Substitutions in an antibody Fv directed at an excisionase-family DNA-binding domain

The target was a bacterial DNA-binding domain of the excisionase family. Its modelled site comprised helical surfaces together with neighbouring strands and loops.

Target sequence: MDKEYQREDEIMTISEVAKYLKISEVTTYKFVQEGKIQGFKVGRHWRVKRSDLVEFIEKQRRVEPT

Starting Fv: VH: EVQLQQSGAELVRPGALVKLSCKASGFSITDYSMHWVKQRPEQGLEWIGRIFAEDNSLIYDPKFQGKASITADTSSNTAYLQLSSLTSEDTAVYYCARLYSPGDEYKFDYWGQGTSVTVSS VL: DIQMTQSPASLSVSVGETVTITCRASENIDNELAWYQQKQGKSPQLLVYAASNLADGVPSRFSGSGSGTQYSLKINSLQSEDFGNYYCQHVSLFEPLTFGGGTKLEIK

A model of the two together, with the target as the first chain:
């Protein structure tokens, strides 16, 4: 029986999301600000939960043929 | 190598219009916001505004709304600042700069050399 | 708009002295602050970003500190090449940006 690996839902910065998606930080920020990638603020700084980033990726996959 | 090359000095009359350019090399202006800064003789720096060239979204300092118009041409990798209804108050050096923001660490890491605009009365 | 109040406006000091320039924001800016040096006739050059991070190639005698609404640039053991103008800046991606009024650092 495999142990369920409980990974804490990683909190990512705009820079980390941009690196992950291989796009610019400006584009990433715009996606987050527009709600295309769900994010939240801590003070003045945007943060993104990894699970919400995965959700964005899944939305993009639905638009492309497999 | 990153460079911002600005257009040459301008000597213009009051009421005229001038369009300044800032050509980027070593990066695409669609990946950064491009900013304009004014500096009057012997004075401090004043932020004018910025453009995201990808979608042409703009922010201006309220002081420059109606005075300044910022545009970009992604095919030439060039940002522009247009100044209208020129007065002696517009005599200044104008800089372009790019904003680099690794995470929440925002900075103007590269600046153009500046363009001198002189409005003769 | 966020206002940046920079002081002093000018400072006359000798080589080897330590100086502190301050910048106060009208509201909390969460370290969204940069410092620039400008030599006469030249473009501004980045010294510090995110309140305390030294830009590449900046001598370690420069340091930035502060949080919230209060920020400082410190220059230890001032060198002859450090004279010029210094500006703080509130810097963010998505709101109007503002510079402090500047500090002219002169040789005594």
């Amino acid at each position: 029986m495999d142990k369920e690996y409980q990974r804490e839902d990683e909190i990512m910065t705009i820079s980390e999301v941009a690196k992950y998606l291989k796009i610019s930080e400006v584009t990433t920020y715009k996606f987050v600000q527009e709600g295309k990638i769900q994010g939240f603020k801590v003070g003045r700084h945007w943060r993104v939960k990894r699970s919400d980033l995965v959700e964005f990726i899944e939305k993009q996959r639905r638009v492309e043929p497999t | 190598e990153v460079q911002l090359q600005q257009s040459g000095a301008e000597l213009v009359r009051p009421g005229a219009l001038v369009k300044l350019s800032c050509k980027a090399s070593g990066f695409s202006i669609t990946d950064y916001s491009m900013h304009w800064v004014k500096q009057r003789p012997e004075q401090g720096l004043e932020w004018i505004g910025r453009i995201f060239a990808e979608d042409n979204s703009l922010i201006y300092d309220p002081k420059f709304q109606g005075k300044a118009s910022i545009t970009a041409d992604t095919s030439s990798n060039t940002a522009y600042l247009q100044l209208s209804s020129l007065t002696s108050e517009d005599t200044a050096v104008y800089y372009c700069a790019r904003l680099y923001s690794p995470g929440d660490e925002y900075k103007f890491d590269y600046w153009g050399q500046g363009t001198s605009v002189t409005v003769s009365s | 708009d966020i206002q940046m109040t920079q002081s002093p406006a000018s400072l006359s000091v000798s080589v080897g002295e330590t100086v502190t320039i301050t910048c106060r924001a009208s509201e909390n800016i969460d370290n969204e602050l940069a410092w620039y040096q400008q030599k006469q006739g030249k473009s501004p050059q980045l010294l510090v970003y995110a309140a305390s991070n030294l830009a590449d190639g900046v001598p370690s005698r420069f340091s930035g500190s502060g949080s919230g609404t209060q920020y400082s640039l410190k220059i230890n053991s001032l060198q002859s090449e450090d004279f010029g103008n210094y500006y703080c800046q509130h810097v963010s991606l998505f709101e109007p940006l503002t510079f402090g009024g500047g500090t002219k650092l002169e040789i005594k």

No binding measurements entered this work; every structure and outcome was predicted. Residues were numbered sequentially along each chain. Each mutant was built on, and compared with, the best design so far, termed the reference.

1. With heavy-chain D31E and light-chain E32I, predicted binding came out weaker than for the starting Fv. One acidic side chain was lengthened and another made hydrophobic, but neither design could be placed reliably on the target, so contacts offered no explanation.

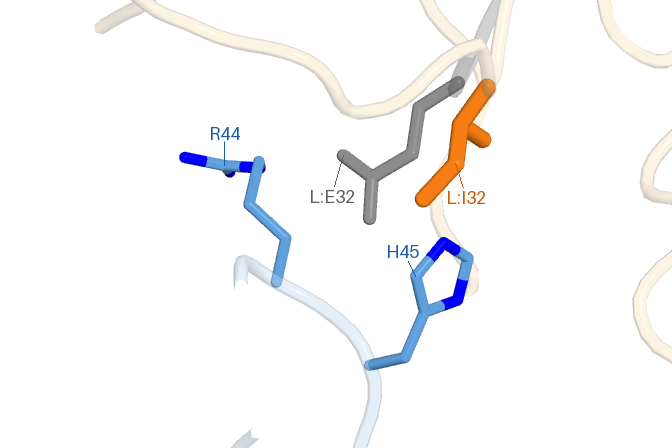
Light-chain E32I, with the old side chain in gray, the new in orange, and target Arg44 and His45 in blue. The close-ups each come from a single predicted structure, whose polar contacts are dashed; only those that persist from model to model count as bonds in the text.

2. The mutant carrying heavy-chain D104A and light-chain F94P had lower predicted affinity than the reference. It removed a charge from CDR-H3 and an aromatic ring from CDR-L3, and the binding mode remained undefined.

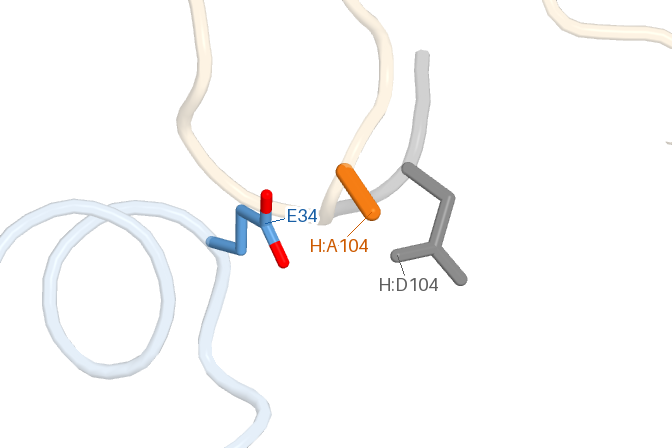
Heavy-chain D104A with target Glu34, the old binder superimposed on the new pose.

3. When light-chain N28Q and E95W were introduced, modelled binding weakened. A longer amide in CDR-L1 and an indole in CDR-L3 yielded no dependable pose, and the starting Fv remained the reference.

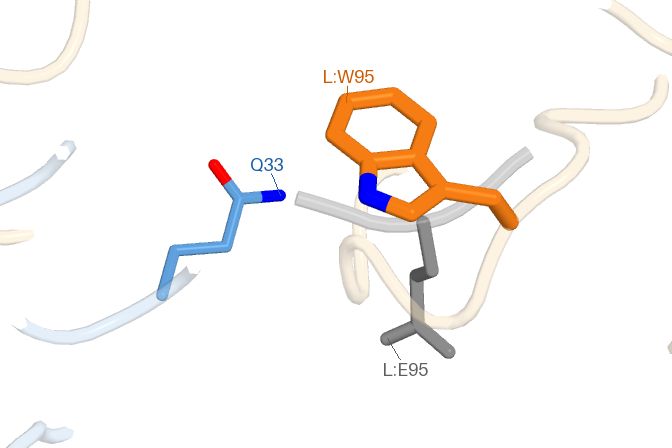
Light-chain E95W with target Gln33, the old binder superimposed on the new pose.

4. Tested computationally, heavy-chain P102S with light-chain F94M came out ahead and became the reference. A defined pose emerged, in which light-chain Met94 lay against target Val26, Tyr29 and Lys30, while heavy-chain Ser102 only grazed target Ser15 and Glu25. Flexible methionine may have fitted the helix better, or removing proline may have freed CDR-H3.

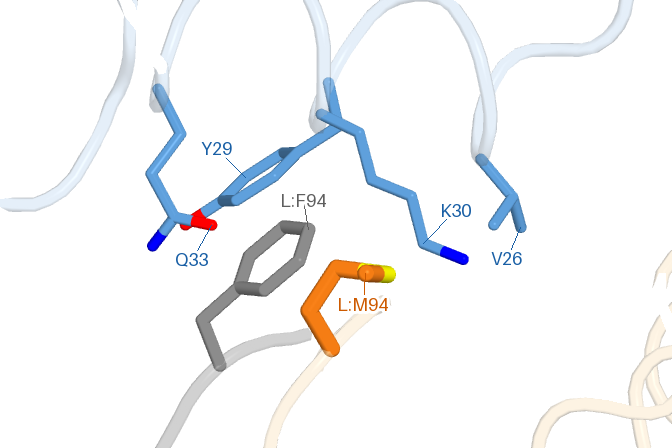
Light-chain F94M with target Val26, Tyr29, Lys30 and Gln33.

5. Under heavy-chain G103N and light-chain E95D, predicted binding was better, and both were carried forward. Heavy-chain Asn103 kept glycine's backbone hydrogen bond to target Ser15 and added a hydrogen bond to Thr13. The shortened light-chain acid retained its salt bridge with target Arg44. The added bond plausibly helped, although neither substitution was isolated.

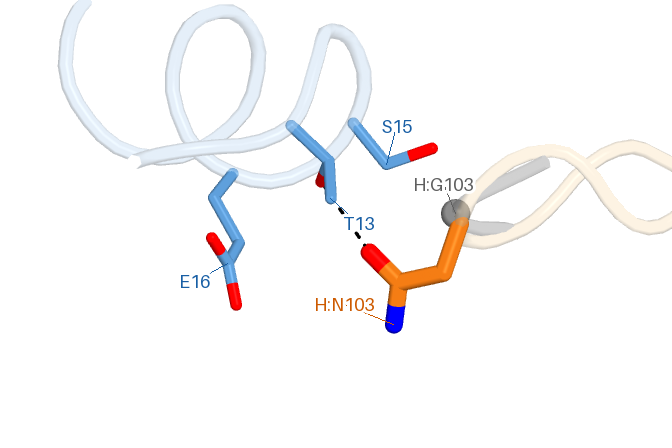
Heavy-chain G103N with target Thr13, Ser15 and Glu16.

6. With heavy-chain F52E, S57E and D104N, computed binding came out far weaker. Heavy-chain Glu52 kept phenylalanine's contact with target Val26 but lost Ser24, and heavy-chain Asn104 reduced the salt bridge with target Arg47 to a hydrogen bond. These losses apparently outweighed a new salt bridge between heavy-chain Glu57 and target Lys30.

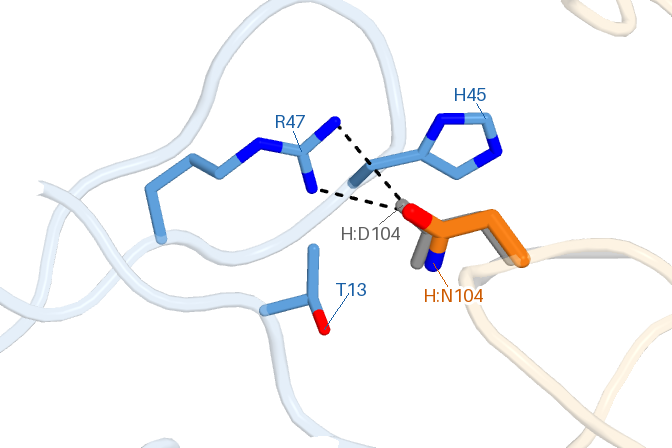
Heavy-chain D104N with target Thr13, His45 and Arg47.

7. The mutant combining heavy-chain N103G and D104G with light-chain M94F had sharply decreased predicted affinity and no reliable pose. The replaced side chains had engaged target Thr13, His45, Arg47 and the helix around Tyr29. Adjacent glycines may also have left CDR-H3 too mobile.

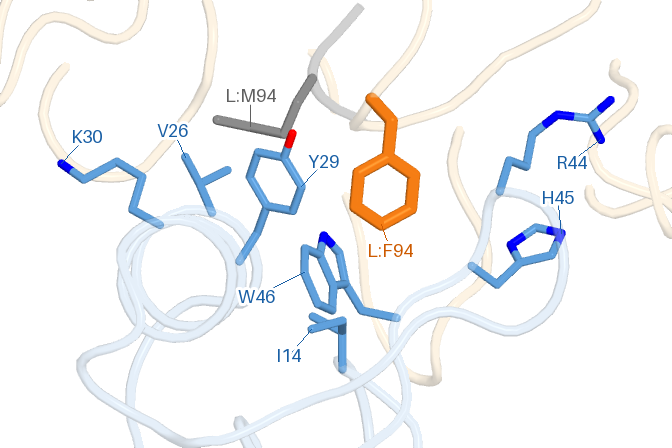
Light-chain M94F with target residues including Val26, Tyr29 and Lys30.

8. When heavy-chain E54A and light-chain D30H and L93F were introduced, modelled binding weakened greatly and the pose became uncertain. In the reference, heavy-chain Glu54 hydrogen-bonded to target Ser24 and Thr27, light-chain Asp30 bonded to the backbone of target Arg44, and light-chain Leu93 covered target Glu25, Val26 and Tyr29. Losing the carboxylates was one possible cause.

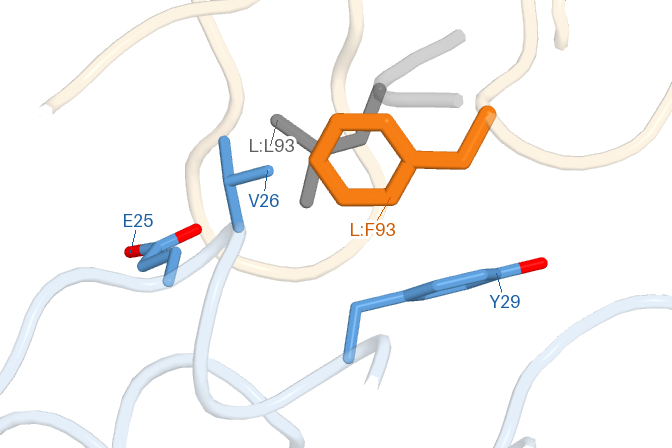
Light-chain L93F with target Glu25, Val26 and Tyr29.

9. Once modelled, heavy-chain S57E with light-chain M94E came out about level with the reference and was not retained. Heavy-chain Glu57 paired with target Lys30. Light-chain Glu94 traded packing against target Val26 and Lys30 for hydrogen bonds to Tyr29 and Trp46 and a salt bridge with Lys41. Neighbouring contacts also shifted, and the cost of desolvating the acids may have offset the gains.

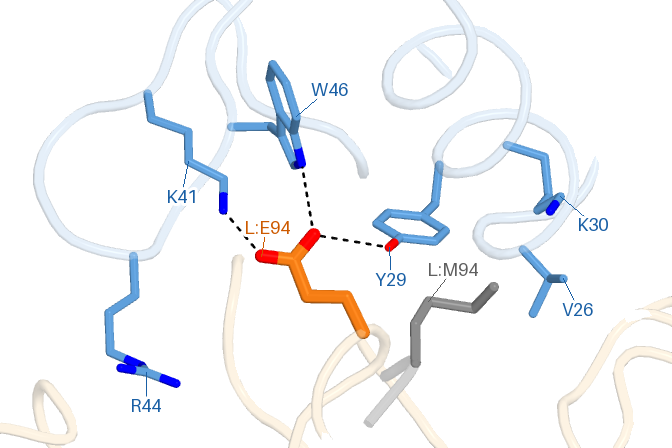
Light-chain M94E with target residues including Tyr29, Lys41 and Trp46.

10. Under heavy-chain S57E, Y100F and N103G, predicted binding was worse. Here heavy-chain Glu57, like serine, merely brushed target Lys30, and neither ring at position 100 made lasting contact. Glycine preserved the backbone bond to target Ser15 but forfeited the bond to Thr13, the likeliest source of the decline.

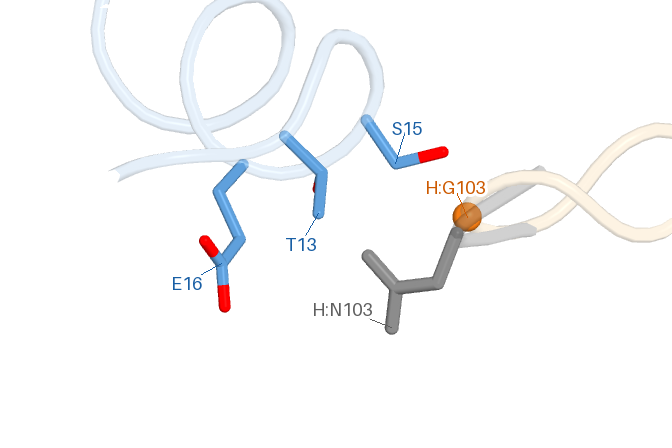
Heavy-chain N103G with target Thr13, Ser15 and Glu16.

11. With heavy-chain F52L and N103H and light-chain M94Y, computed binding came out much weaker. Histidine preserved the bonds to target Thr13 and Ser15 and added packing against Ser15 and Glu16. However, heavy-chain Leu52 lost target Ser24, and light-chain Tyr94 exchanged target Val26 and Lys30 for Gln33, suggesting a poorer fit along the helix.

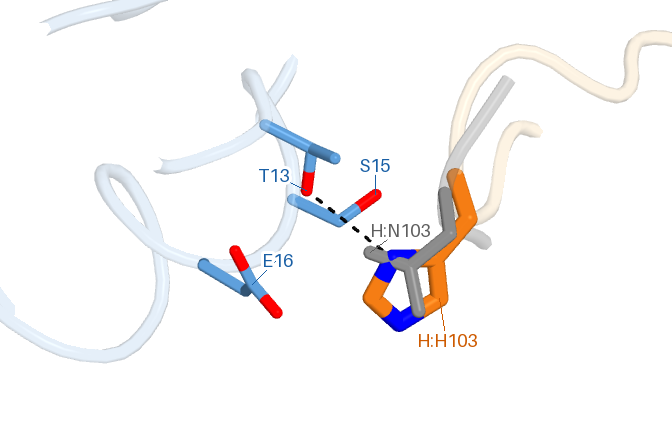
Heavy-chain N103H with target Thr13, Ser15 and Glu16.

12. The mutant bearing heavy-chain D104E and light-chain D30A and D95S had far lower predicted affinity. Heavy-chain Glu104 still engaged target His45 and Arg47, whereas the light-chain substitutions removed a backbone hydrogen bond and a salt bridge to target Arg44. This loosening probably contributed, as may the lost bond between heavy-chain Glu54 and target Thr27.

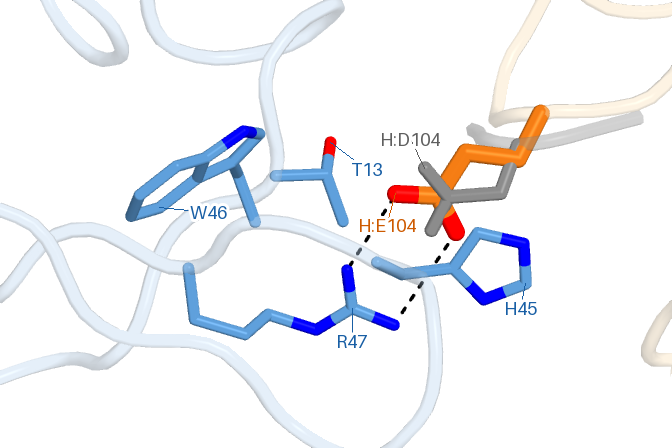
Heavy-chain D104E with target Thr13, His45, Trp46 and Arg47.

13. When heavy-chain D104N and light-chain I29Y were introduced, modelled binding was greatly weakened. Light-chain position 29 scarcely reached target Arg44 with either side chain. Heavy-chain Asn104 still rested on target His45 but offered Arg47 only a neutral partner, again suggesting that charge mattered, although the tyrosine could have disturbed CDR-L1.

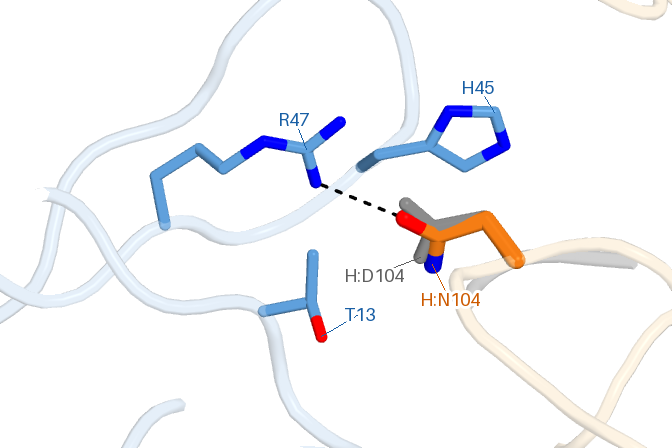
Heavy-chain D104N with target Thr13, His45 and Arg47.

14. Tested computationally, heavy-chain S101D with N103S fell far behind the reference. Heavy-chain Ser101 had hydrogen-bonded to target Glu25, whereas aspartate placed a presumably repulsive charge beside it. Heavy-chain Ser103 touched target Thr13 without asparagine's hydrogen bonds. Heavy-chain Glu54 also lost its bond to target Thr27, and light-chain Leu93 its contact with target Val26.

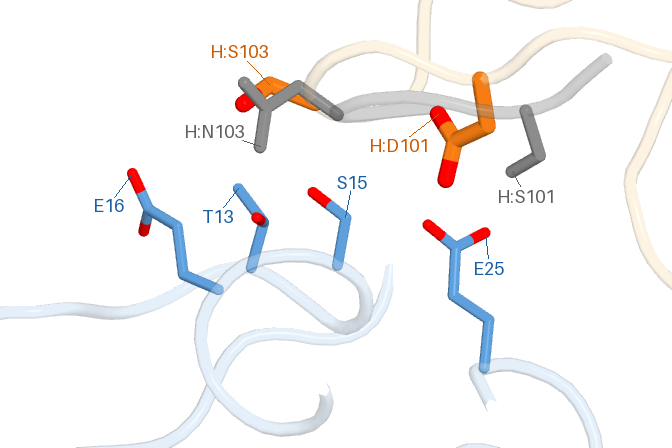
Heavy-chain N103S and S101D with target Thr13, Ser15, Glu16 and Glu25.

15. Under heavy-chain S33F and S57E and light-chain L93F, predicted binding was better, and this mutant became the reference. Heavy-chain Phe33 reached target Val26, where serine had made no steady contact, and heavy-chain Glu57 formed a salt bridge with target Lys30. Light-chain Phe93 kept leucine's partners. Heavy-chain Asp31 took over contact with target Ser24 from heavy-chain Phe52 and Glu54, while light-chain Met94 left target Val26. Aromatic packing and charge pairing may both have helped.

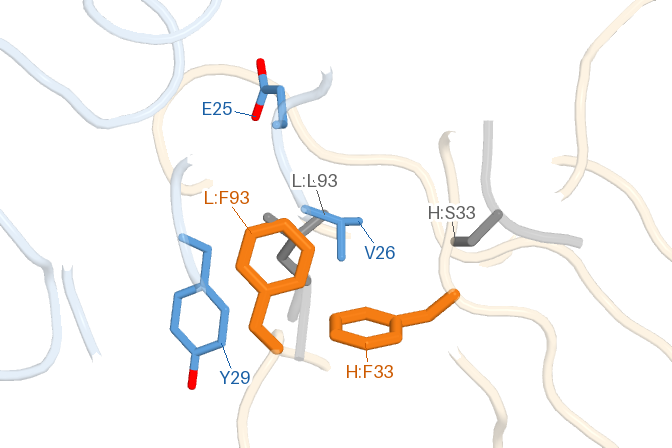
Light-chain L93F and heavy-chain S33F with target Glu25, Val26 and Tyr29.

16. With heavy-chain F33W and D55Y, computed binding came out far weaker. Tryptophan still lay against target Val26, while tyrosine surrendered the salt bridge with target Lys30 for contacts with Val26 and Thr27. Heavy-chain Asp31, Phe52 and Glu54 each lost contacts, suggesting that crowding compounded the loss of charge.

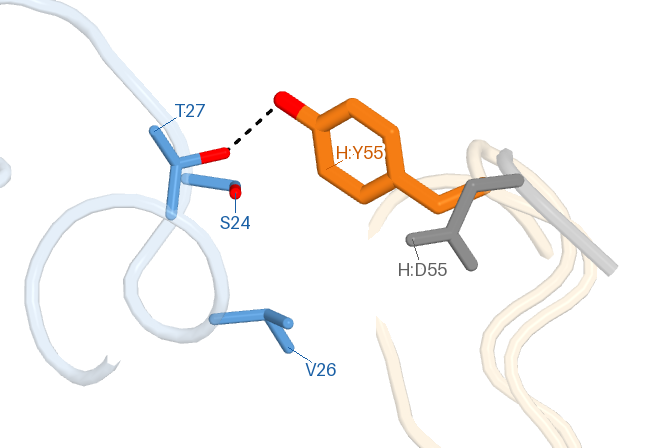
Heavy-chain D55Y with target Ser24, Val26 and Thr27, the old binder superimposed on the new pose.

17. The mutant with heavy-chain S101E and D104T and light-chain D30E had greatly decreased predicted affinity and could not be placed reliably. Judging from the reference, it probably set an acid against target Glu25 and deprived Arg47 of its counter-charge. The longer light-chain acid may also have missed the backbone of target Arg44.

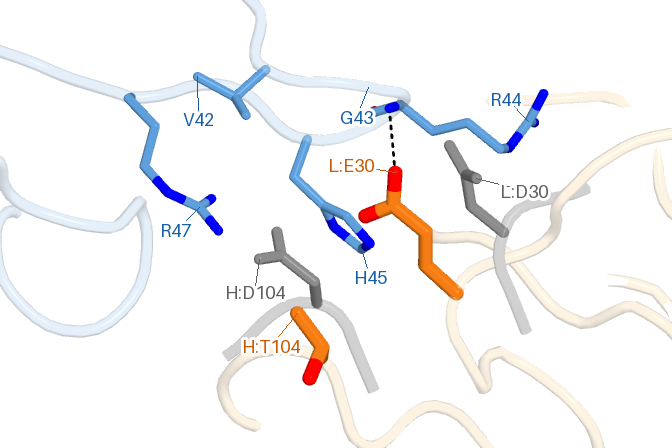
Light-chain D30E and heavy-chain D104T with target residues including Arg44, His45 and Arg47.

The best design overall was mutant 15, which had accumulated heavy-chain S33F, S57E, P102S and G103N and light-chain L93F, F94M and E95D. It was predicted to bind far better than the starting Fv, with moderate confidence in its interface.

Final Fv: VH: EVQLQQSGAELVRPGALVKLSCKASGFSITDYFMHWVKQRPEQGLEWIGRIFAEDNELIYDPKFQGKASITADTSSNTAYLQLSSLTSEDTAVYYCARLYSSNDEYKFDYWGQGTSVTVSS VL: DIQMTQSPASLSVSVGETVTITCRASENIDNELAWYQQKQGKSPQLLVYAASNLADGVPSRFSGSGSGTQYSLKINSLQSEDFGNYYCQHVSFMDPLTFGGGTKLEIK

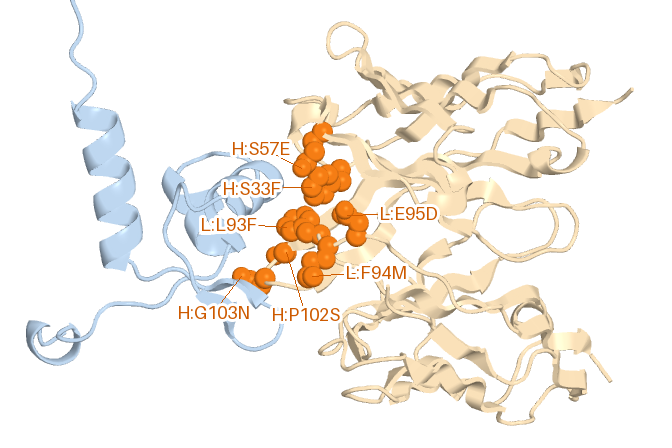
The final complex, with the target in pale blue, the binder in pale orange, and side chains differing from the start as orange spheres.

The predictions favored a hydrophobic centre over target Val26, supplied by phenylalanines at heavy-chain positions 33 and 52 and light-chain position 93. Around it they favored acids facing basic residues: heavy-chain Asp55 and Glu57 at target Lys30, heavy-chain Asp104 at target Arg47, and light-chain Glu27, Asp30 and Glu32 at target Arg44. Hydrogen bonds joined heavy-chain Glu54 to target Thr27, heavy-chain Ser101 to target Glu25, and heavy-chain Asn103 to target Thr13 and Ser15. Light-chain Met94 and Asp95, although retained, were not among the final principal contacts.

Because substitutions always came in combination, individual preferences remained inferences. On that basis, the predictions argued against placing an acid at heavy-chain position 101, replacing heavy-chain Phe52, heavy-chain Asp104 or light-chain Asp30, and crowding heavy-chain positions 33 and 55 with larger aromatic side chains.